The target was a phage tail assembly protein from Alphaproteobacteria, or possibly one domain of it, and the binder was a helical miniprotein of 69 residues.

Target sequence: MDLDMIVPDQPADELRVTLRKPITLGSQTYADLLLREPTAAEWQQWHRLEGVDADIMAISVVSGVPRPVIERIGTRDLLTAARYIARFLA

Starting binder: SEEEEIEAKLAKLQGEDQHIVKLMTNLLENGMSEETFLDMAQETSPEMAPEAGELLIQVLEHHKRKKAQ

The two are predicted to dock like this:
């Protein structure tokens, strides 16, 4: 058995989520989210929140994208981003 | 009850699967259409353990039955 054929279930170091619908806030247009493993300090910012509010805050903190923008992304993009971050906290 | 059965199954899920089922359930309870929920469940189920995908469908059917009352 070649061990290289066993693919570990590990999250990628980074994930680019291309938004299905870009969001404009002020003069800025946000077309994607760049995510990576959260730091402990970042996790502290949302660890007491629950439900969708927690996921919105987590994505905002990790991506650096303002929360008002994250509140406007589509739910399919929300699910993709939330799943990636959750893999580091499982 | 079916609610208790769902909670028991949810508690047995591992890691990200448990998180995703909780998130999707919350979206459904807060106004996501059943059609959109089903589409997203079908899109995400290949990435989940089989029991997690099955639980998403059970959540949807429970919601439908509760709404019909």
């Amino acid at each position: 058995m070649d061990l290289d054929m066993i693919v570990p279930d590990q999250p990628a170091d980074e994930l680019r989520v291309t938004l299905r619908k870009p969001i404009t806030l002020g003069s800025q247009t946000y077309a994607d989210l760049l995510l990576r493993e959260p730091t402990a300090a970042e996790w502290q910012q949302w660890h007491r929140l629950e439900g969708v509010d927690a996921d919105i805050m987590a994505i905002s903190v990790v991506s650096g994208v303002p929360r008002p923008v994250i509140e406007r992304i589509g739910t399919r993009d929300l699910l993709t981003a939330a799943r990636y971050i959750a893999r580091f906290l499982a | 009850s079916e609610e208790e059965e769902i909670e028991a199954k949810l508690a047995k899920l591992q890691g990200e699967d448990q998180h995703i089922v909780k998130l999707m359930t919350n979206l459904l309870e807060n106004g996501m259409s059943e059609e959109t929920f089903l589409d997203m469940a079908q899109e995400t189920s290949p990435e989940m353990a089989p029991e997690a995908g099955e639980l998403l469908i059970q959540v949807l059917e429970h919601h439908k039955r509760k709404k019909a009352q």

The largely helical site combined nonpolar residues, including V52 and L79, with the acidic D55 and the basic R76, R83 and R87. The binder's second and third helices initially placed I20, L23, M24 and M40 against target L79, while acidic side chains paired with the arginines. All structures and binding outcomes were computational estimates, and none was measured. Each candidate was made from, and compared with, the best design so far, termed the reference.

## Candidate 1

The binder received the replacements G15W and E47W, and predicted binding was impaired. G15 had grazed target A90, and E47 had formed a salt bridge with target R83. No reliable complex emerged; added bulk or the lost charge may have been responsible.

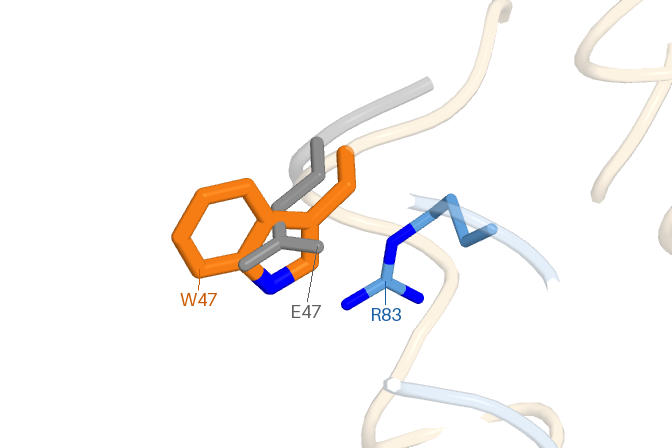
E47W beside target R83, with the old side chain gray, the new one orange and target residues blue. Here and below, any dashes link polar atoms that lie close in one sampled model; the text follows the consensus of the predictions, so the two can differ.

## Candidate 2

The complex bearing N26R was predicted to be looser than that of the reference. N26 had lightly touched target G51 and V52. The candidate could not be placed confidently, suggesting that a long, charged side chain suited this nonpolar spot poorly.

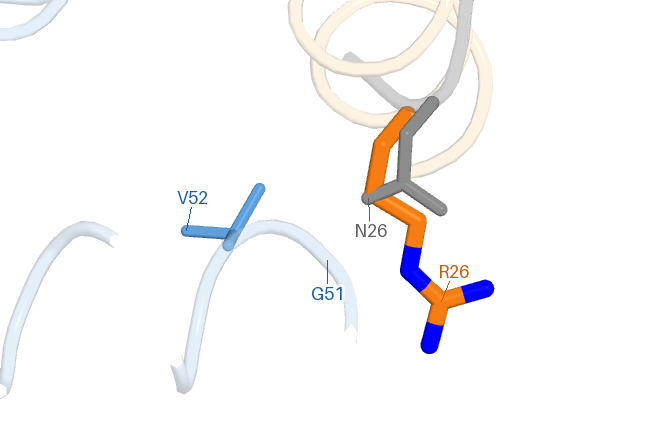
N26R with target G51 and V52.

## Candidate 3

Carrying E16K, the binder roughly matched the reference in computed binding. Lysine still lay against target R87 but lost the salt bridge. Binder H19 and I20 also lost contacts, while T36 reached target R76, and E43 and T44 gained contacts with target R83. These shifts may have balanced out, and the replacement was not kept.

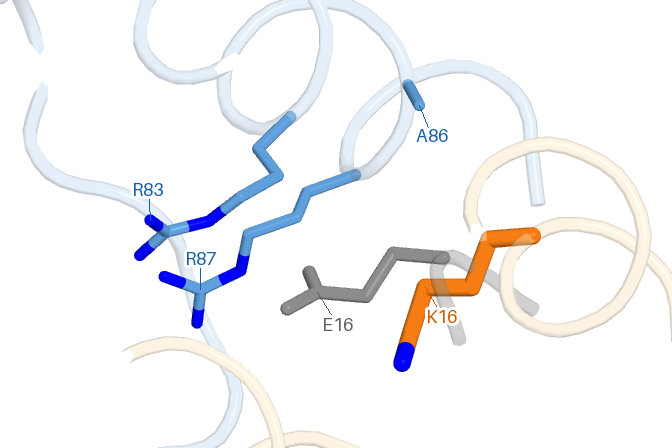
E16K with target R83, A86 and R87.

## Candidate 4

When M40E and T44M were assessed, the candidate was predicted to bind less strongly than the reference. M40 had rested on target T75, R76 and L79, and T44 had hydrogen-bonded to target R83. Charge beside the leucine or loss of that bond could explain why no dependable arrangement was found.

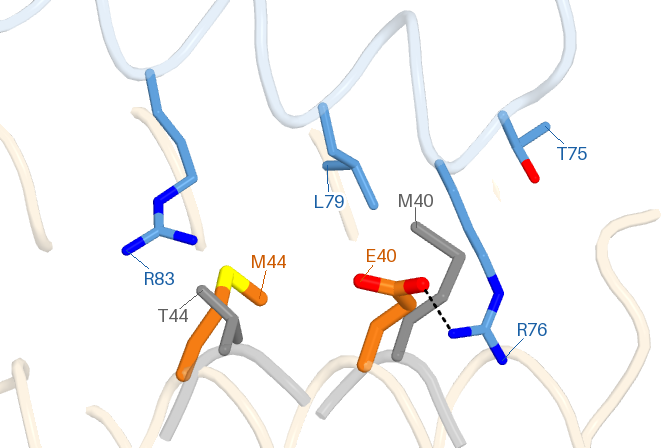
M40E and T44M with target T75, R76, L79 and R83.

## Candidate 5

L23Y and E47Q were introduced, and modelled binding declined. L23 had packed against target D55 and L79, where tyrosine needed more room, and glutamine lacked the charge that had paired with target R83. The binding mode was uncertain, and the two effects could not be separated.

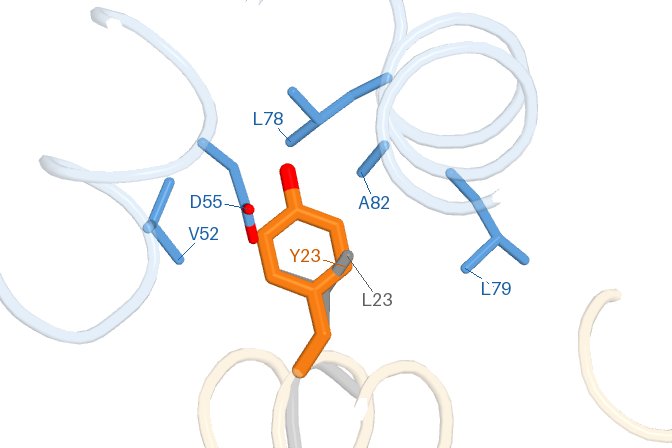
L23Y laid onto the reference pose, with target V52, D55 and L79.

## Candidate 6

With L23Y and M40W, the complex was expected to be looser than that of the reference. Both original side chains had met target L79. Two large rings may have crowded this area, although no trustworthy structure was obtained to show it.

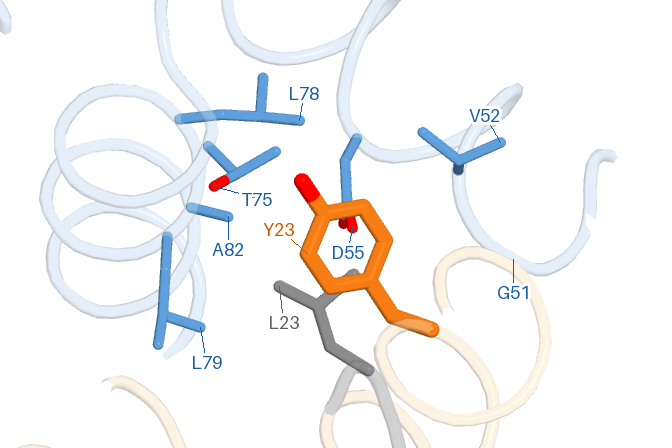
L23Y with target V52, D55, L78 and L79.

## Candidate 7

Carrying L23E alone, the binder formed a weaker predicted interaction than the reference and had no well-defined position. Glutamate probably gave up nonpolar contact with target L79 while bringing a like charge near target D55. The starting design remained the reference.

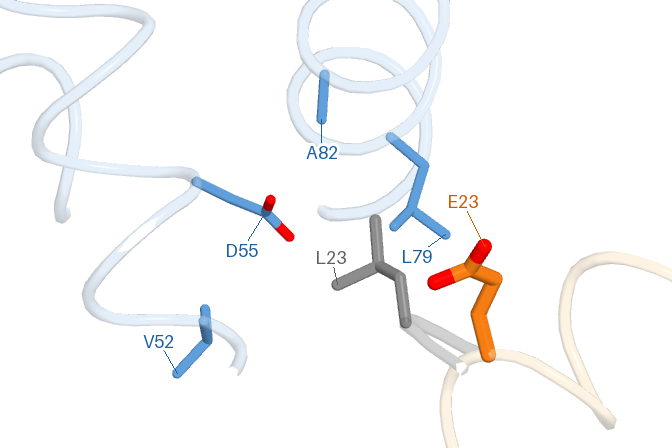
L23E with target V52, D55, L79 and A82.

## Candidate 8

The candidate with T44Q and I47 in place of glutamate (E47I) was predicted to bind more strongly than the reference. The longer Q44 kept the hydrogen bond to target R83 and also reached target L79, while I47 lay against R83 without the former salt bridge. At target R76, binder E43 gained packing and D39 lost its salt bridge. Better packing may have outweighed the lost ion pairs, and both replacements were carried forward.

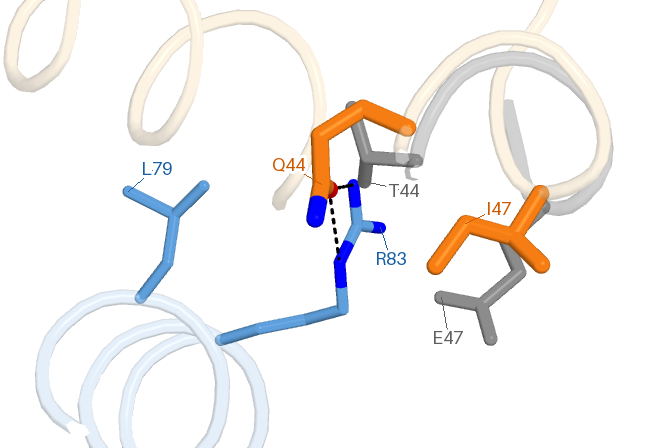
T44Q and E47I with target L79 and R83.

## Candidate 9

The binder was changed by N26S, and computed binding was enhanced. Asparagine had brushed target G51 and V52, whereas serine brushed only V52. These contacts explained little, though a smaller side chain may have fitted more easily. S26 was retained.

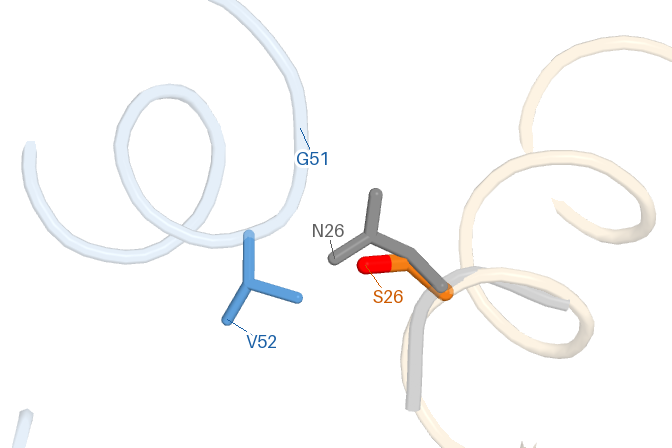
N26S with target G51 and V52.

## Candidate 10

The complex bearing L23F, S26T and L27M was predicted to be far looser than that of the reference. L23 had contacted target V52, D55 and L79, S26 had skimmed V52, and L27 had met target T75. No convincing complex formed, perhaps because of crowding along the second helix, but no single replacement could be blamed.

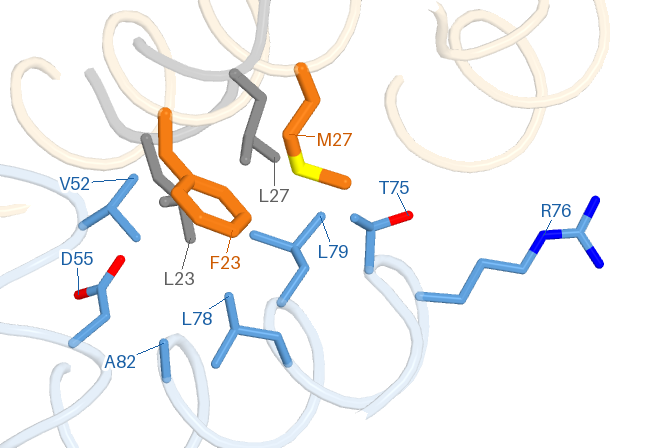
L23F and L27M with target V52, D55, T75 and L79.

## Candidate 11

Carrying G15A and Q42N, the binder had a far weaker modelled interaction than the reference. Alanine packed against target A90, which glycine had scarcely reached, and neither residue at position 42 made steady target contact. The contacts did not explain the decline.

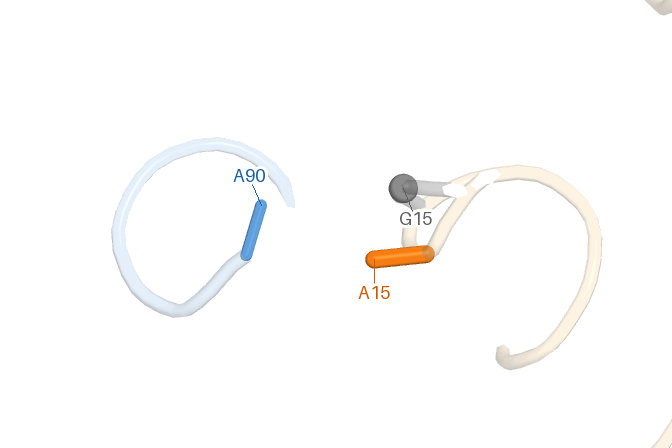
G15A with target A90.

## Candidate 12

Assessed with G15E and I47K, the binder was expected to bind far less strongly than the reference. Its placement was unresolved. Lysine may have been repelled by target R83, against which I47 had packed, and glutamate may have been poorly accommodated near target A90.

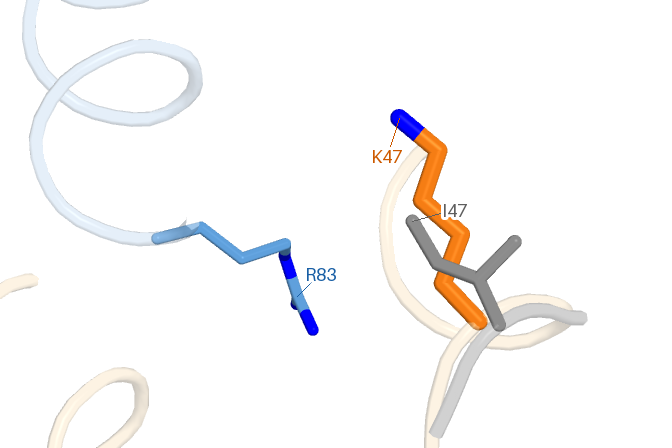
I47K with target R83.

## Candidate 13

M40L and P46K were introduced, and predicted binding improved. Leucine kept the contacts with target R76 and L79 but not T75, while position 46 had no steady partner before or after. Binder S26 gained a hydrogen bond to the backbone of target V52; L27 left target T75, and E16 lost a salt bridge it had acquired with target R83. Either the fit of leucine or the removal of a helical proline could have helped. Both replacements were kept.

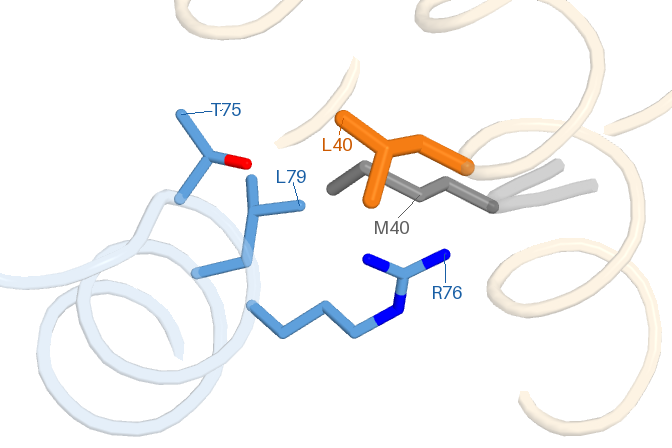
M40L with target T75, R76 and L79.

## Candidate 14

With L23Y alone, the complex was computed to be far looser than that of the reference, and its geometry was uncertain. The space that leucine filled among target V52, D55 and L79 was probably unsuited to a ring, consistent with the earlier aromatic replacements there.

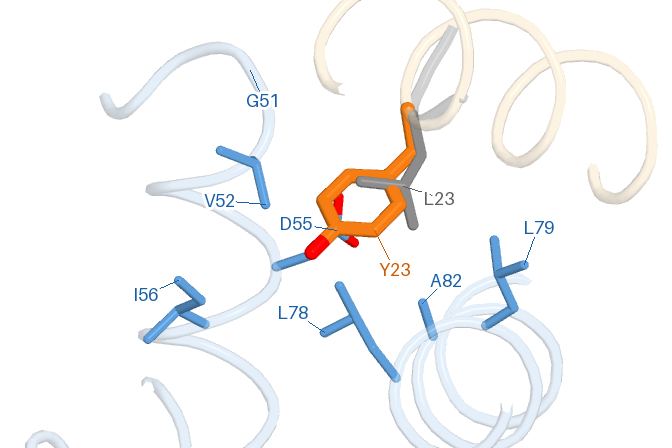
L23Y superimposed on the reference pose, with target V52, D55, L79 and A82.

## Candidate 15

Carrying H19M and E43N, the binder formed a far weaker predicted interaction than the reference, with no reliable binding mode. Methionine could not reproduce the hydrogen bond from H19 to target D55, nor asparagine the salt bridge from E43 to target R76. Either loss may have mattered.

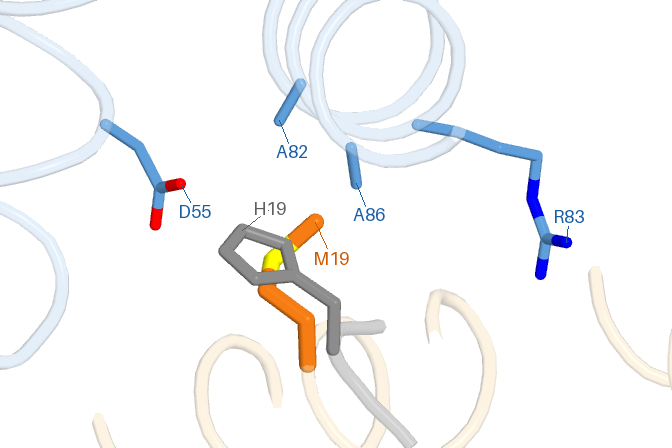
H19M with target D55, A82, R83 and A86.

## Candidate 16

L23E was reassessed in the current reference, and the candidate was predicted to bind far less strongly. Again it could not be positioned with confidence. The intervening gains apparently did not offset a carboxylate replacing leucine among target V52, D55 and L79.

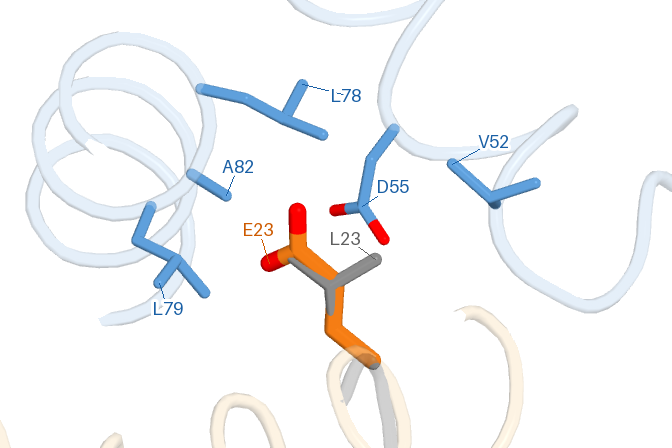
L23E laid onto the reference pose, with target V52, D55 and L79.

## Candidate 17

The binder received G15A, F37Y and L38F, and modelled binding was enhanced. A15 again packed against target A90, and binder E16 regained its salt bridge with target R83. Positions 37 and 38 made no steady target contact before or after, so any contribution was presumably indirect. Since G15A had also accompanied a large decline, it could not be credited alone. All three replacements were retained.

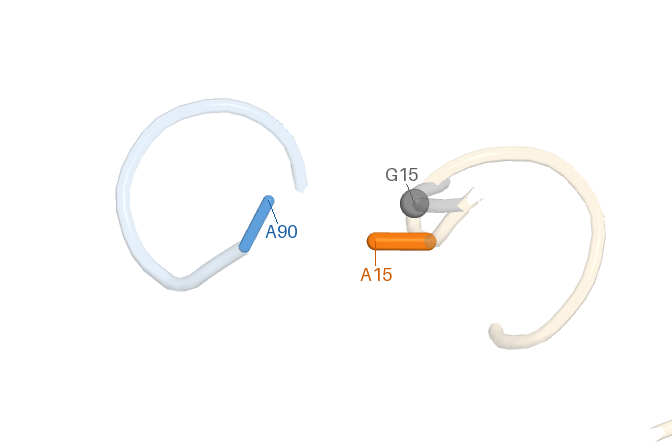
G15A with target A90.

## The resulting design

Candidate 17 was the best design overall, with far stronger predicted binding than the start and a confidently modelled interface. It carried G15A, N26S, F37Y, L38F, M40L, T44Q, P46K and E47I.

Final binder: SEEEEIEAKLAKLQAEDQHIVKLMTSLLENGMSEETYFDLAQEQSKIMAPEAGELLIQVLEHHKRKKAQ

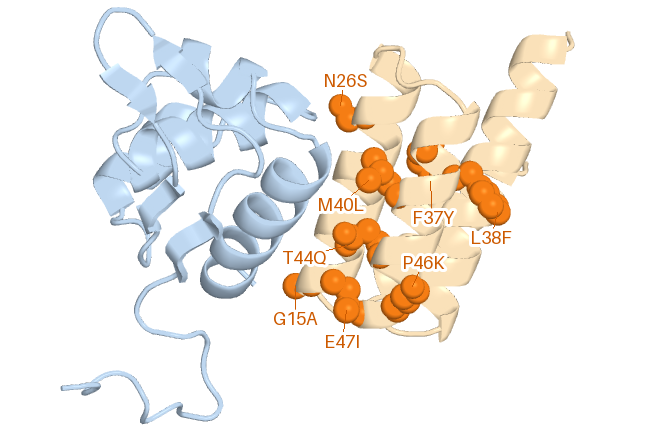
The final complex, with the target pale blue, the binder pale orange and side chains differing from the start as orange spheres.

The predictions favored an aliphatic cluster around target L79, supplied by binder I20, L23, M24 and L40. Leucine at position 23 was the clearest preference, since every candidate with an aromatic or acidic residue there fared worse. Beside target G51 and V52, position 26 favored a small serine, able to bond to the backbone, over asparagine or arginine.

Around this center, the best model paired binder H19 with target D55, E43 with target R76, E16 with target R83 and R87, and D17 with target R83. Not every salt bridge was needed, as a hydrogen-bonding glutamine at 44 and a nonpolar isoleucine at 47 were jointly preferred beside R83. On the weaker evidence of combined replacements, the predictions also argued against bulk or charge at 15, glutamate or tryptophan at 40, lysine at 47, and giving up the polar pairings at 19 and 43.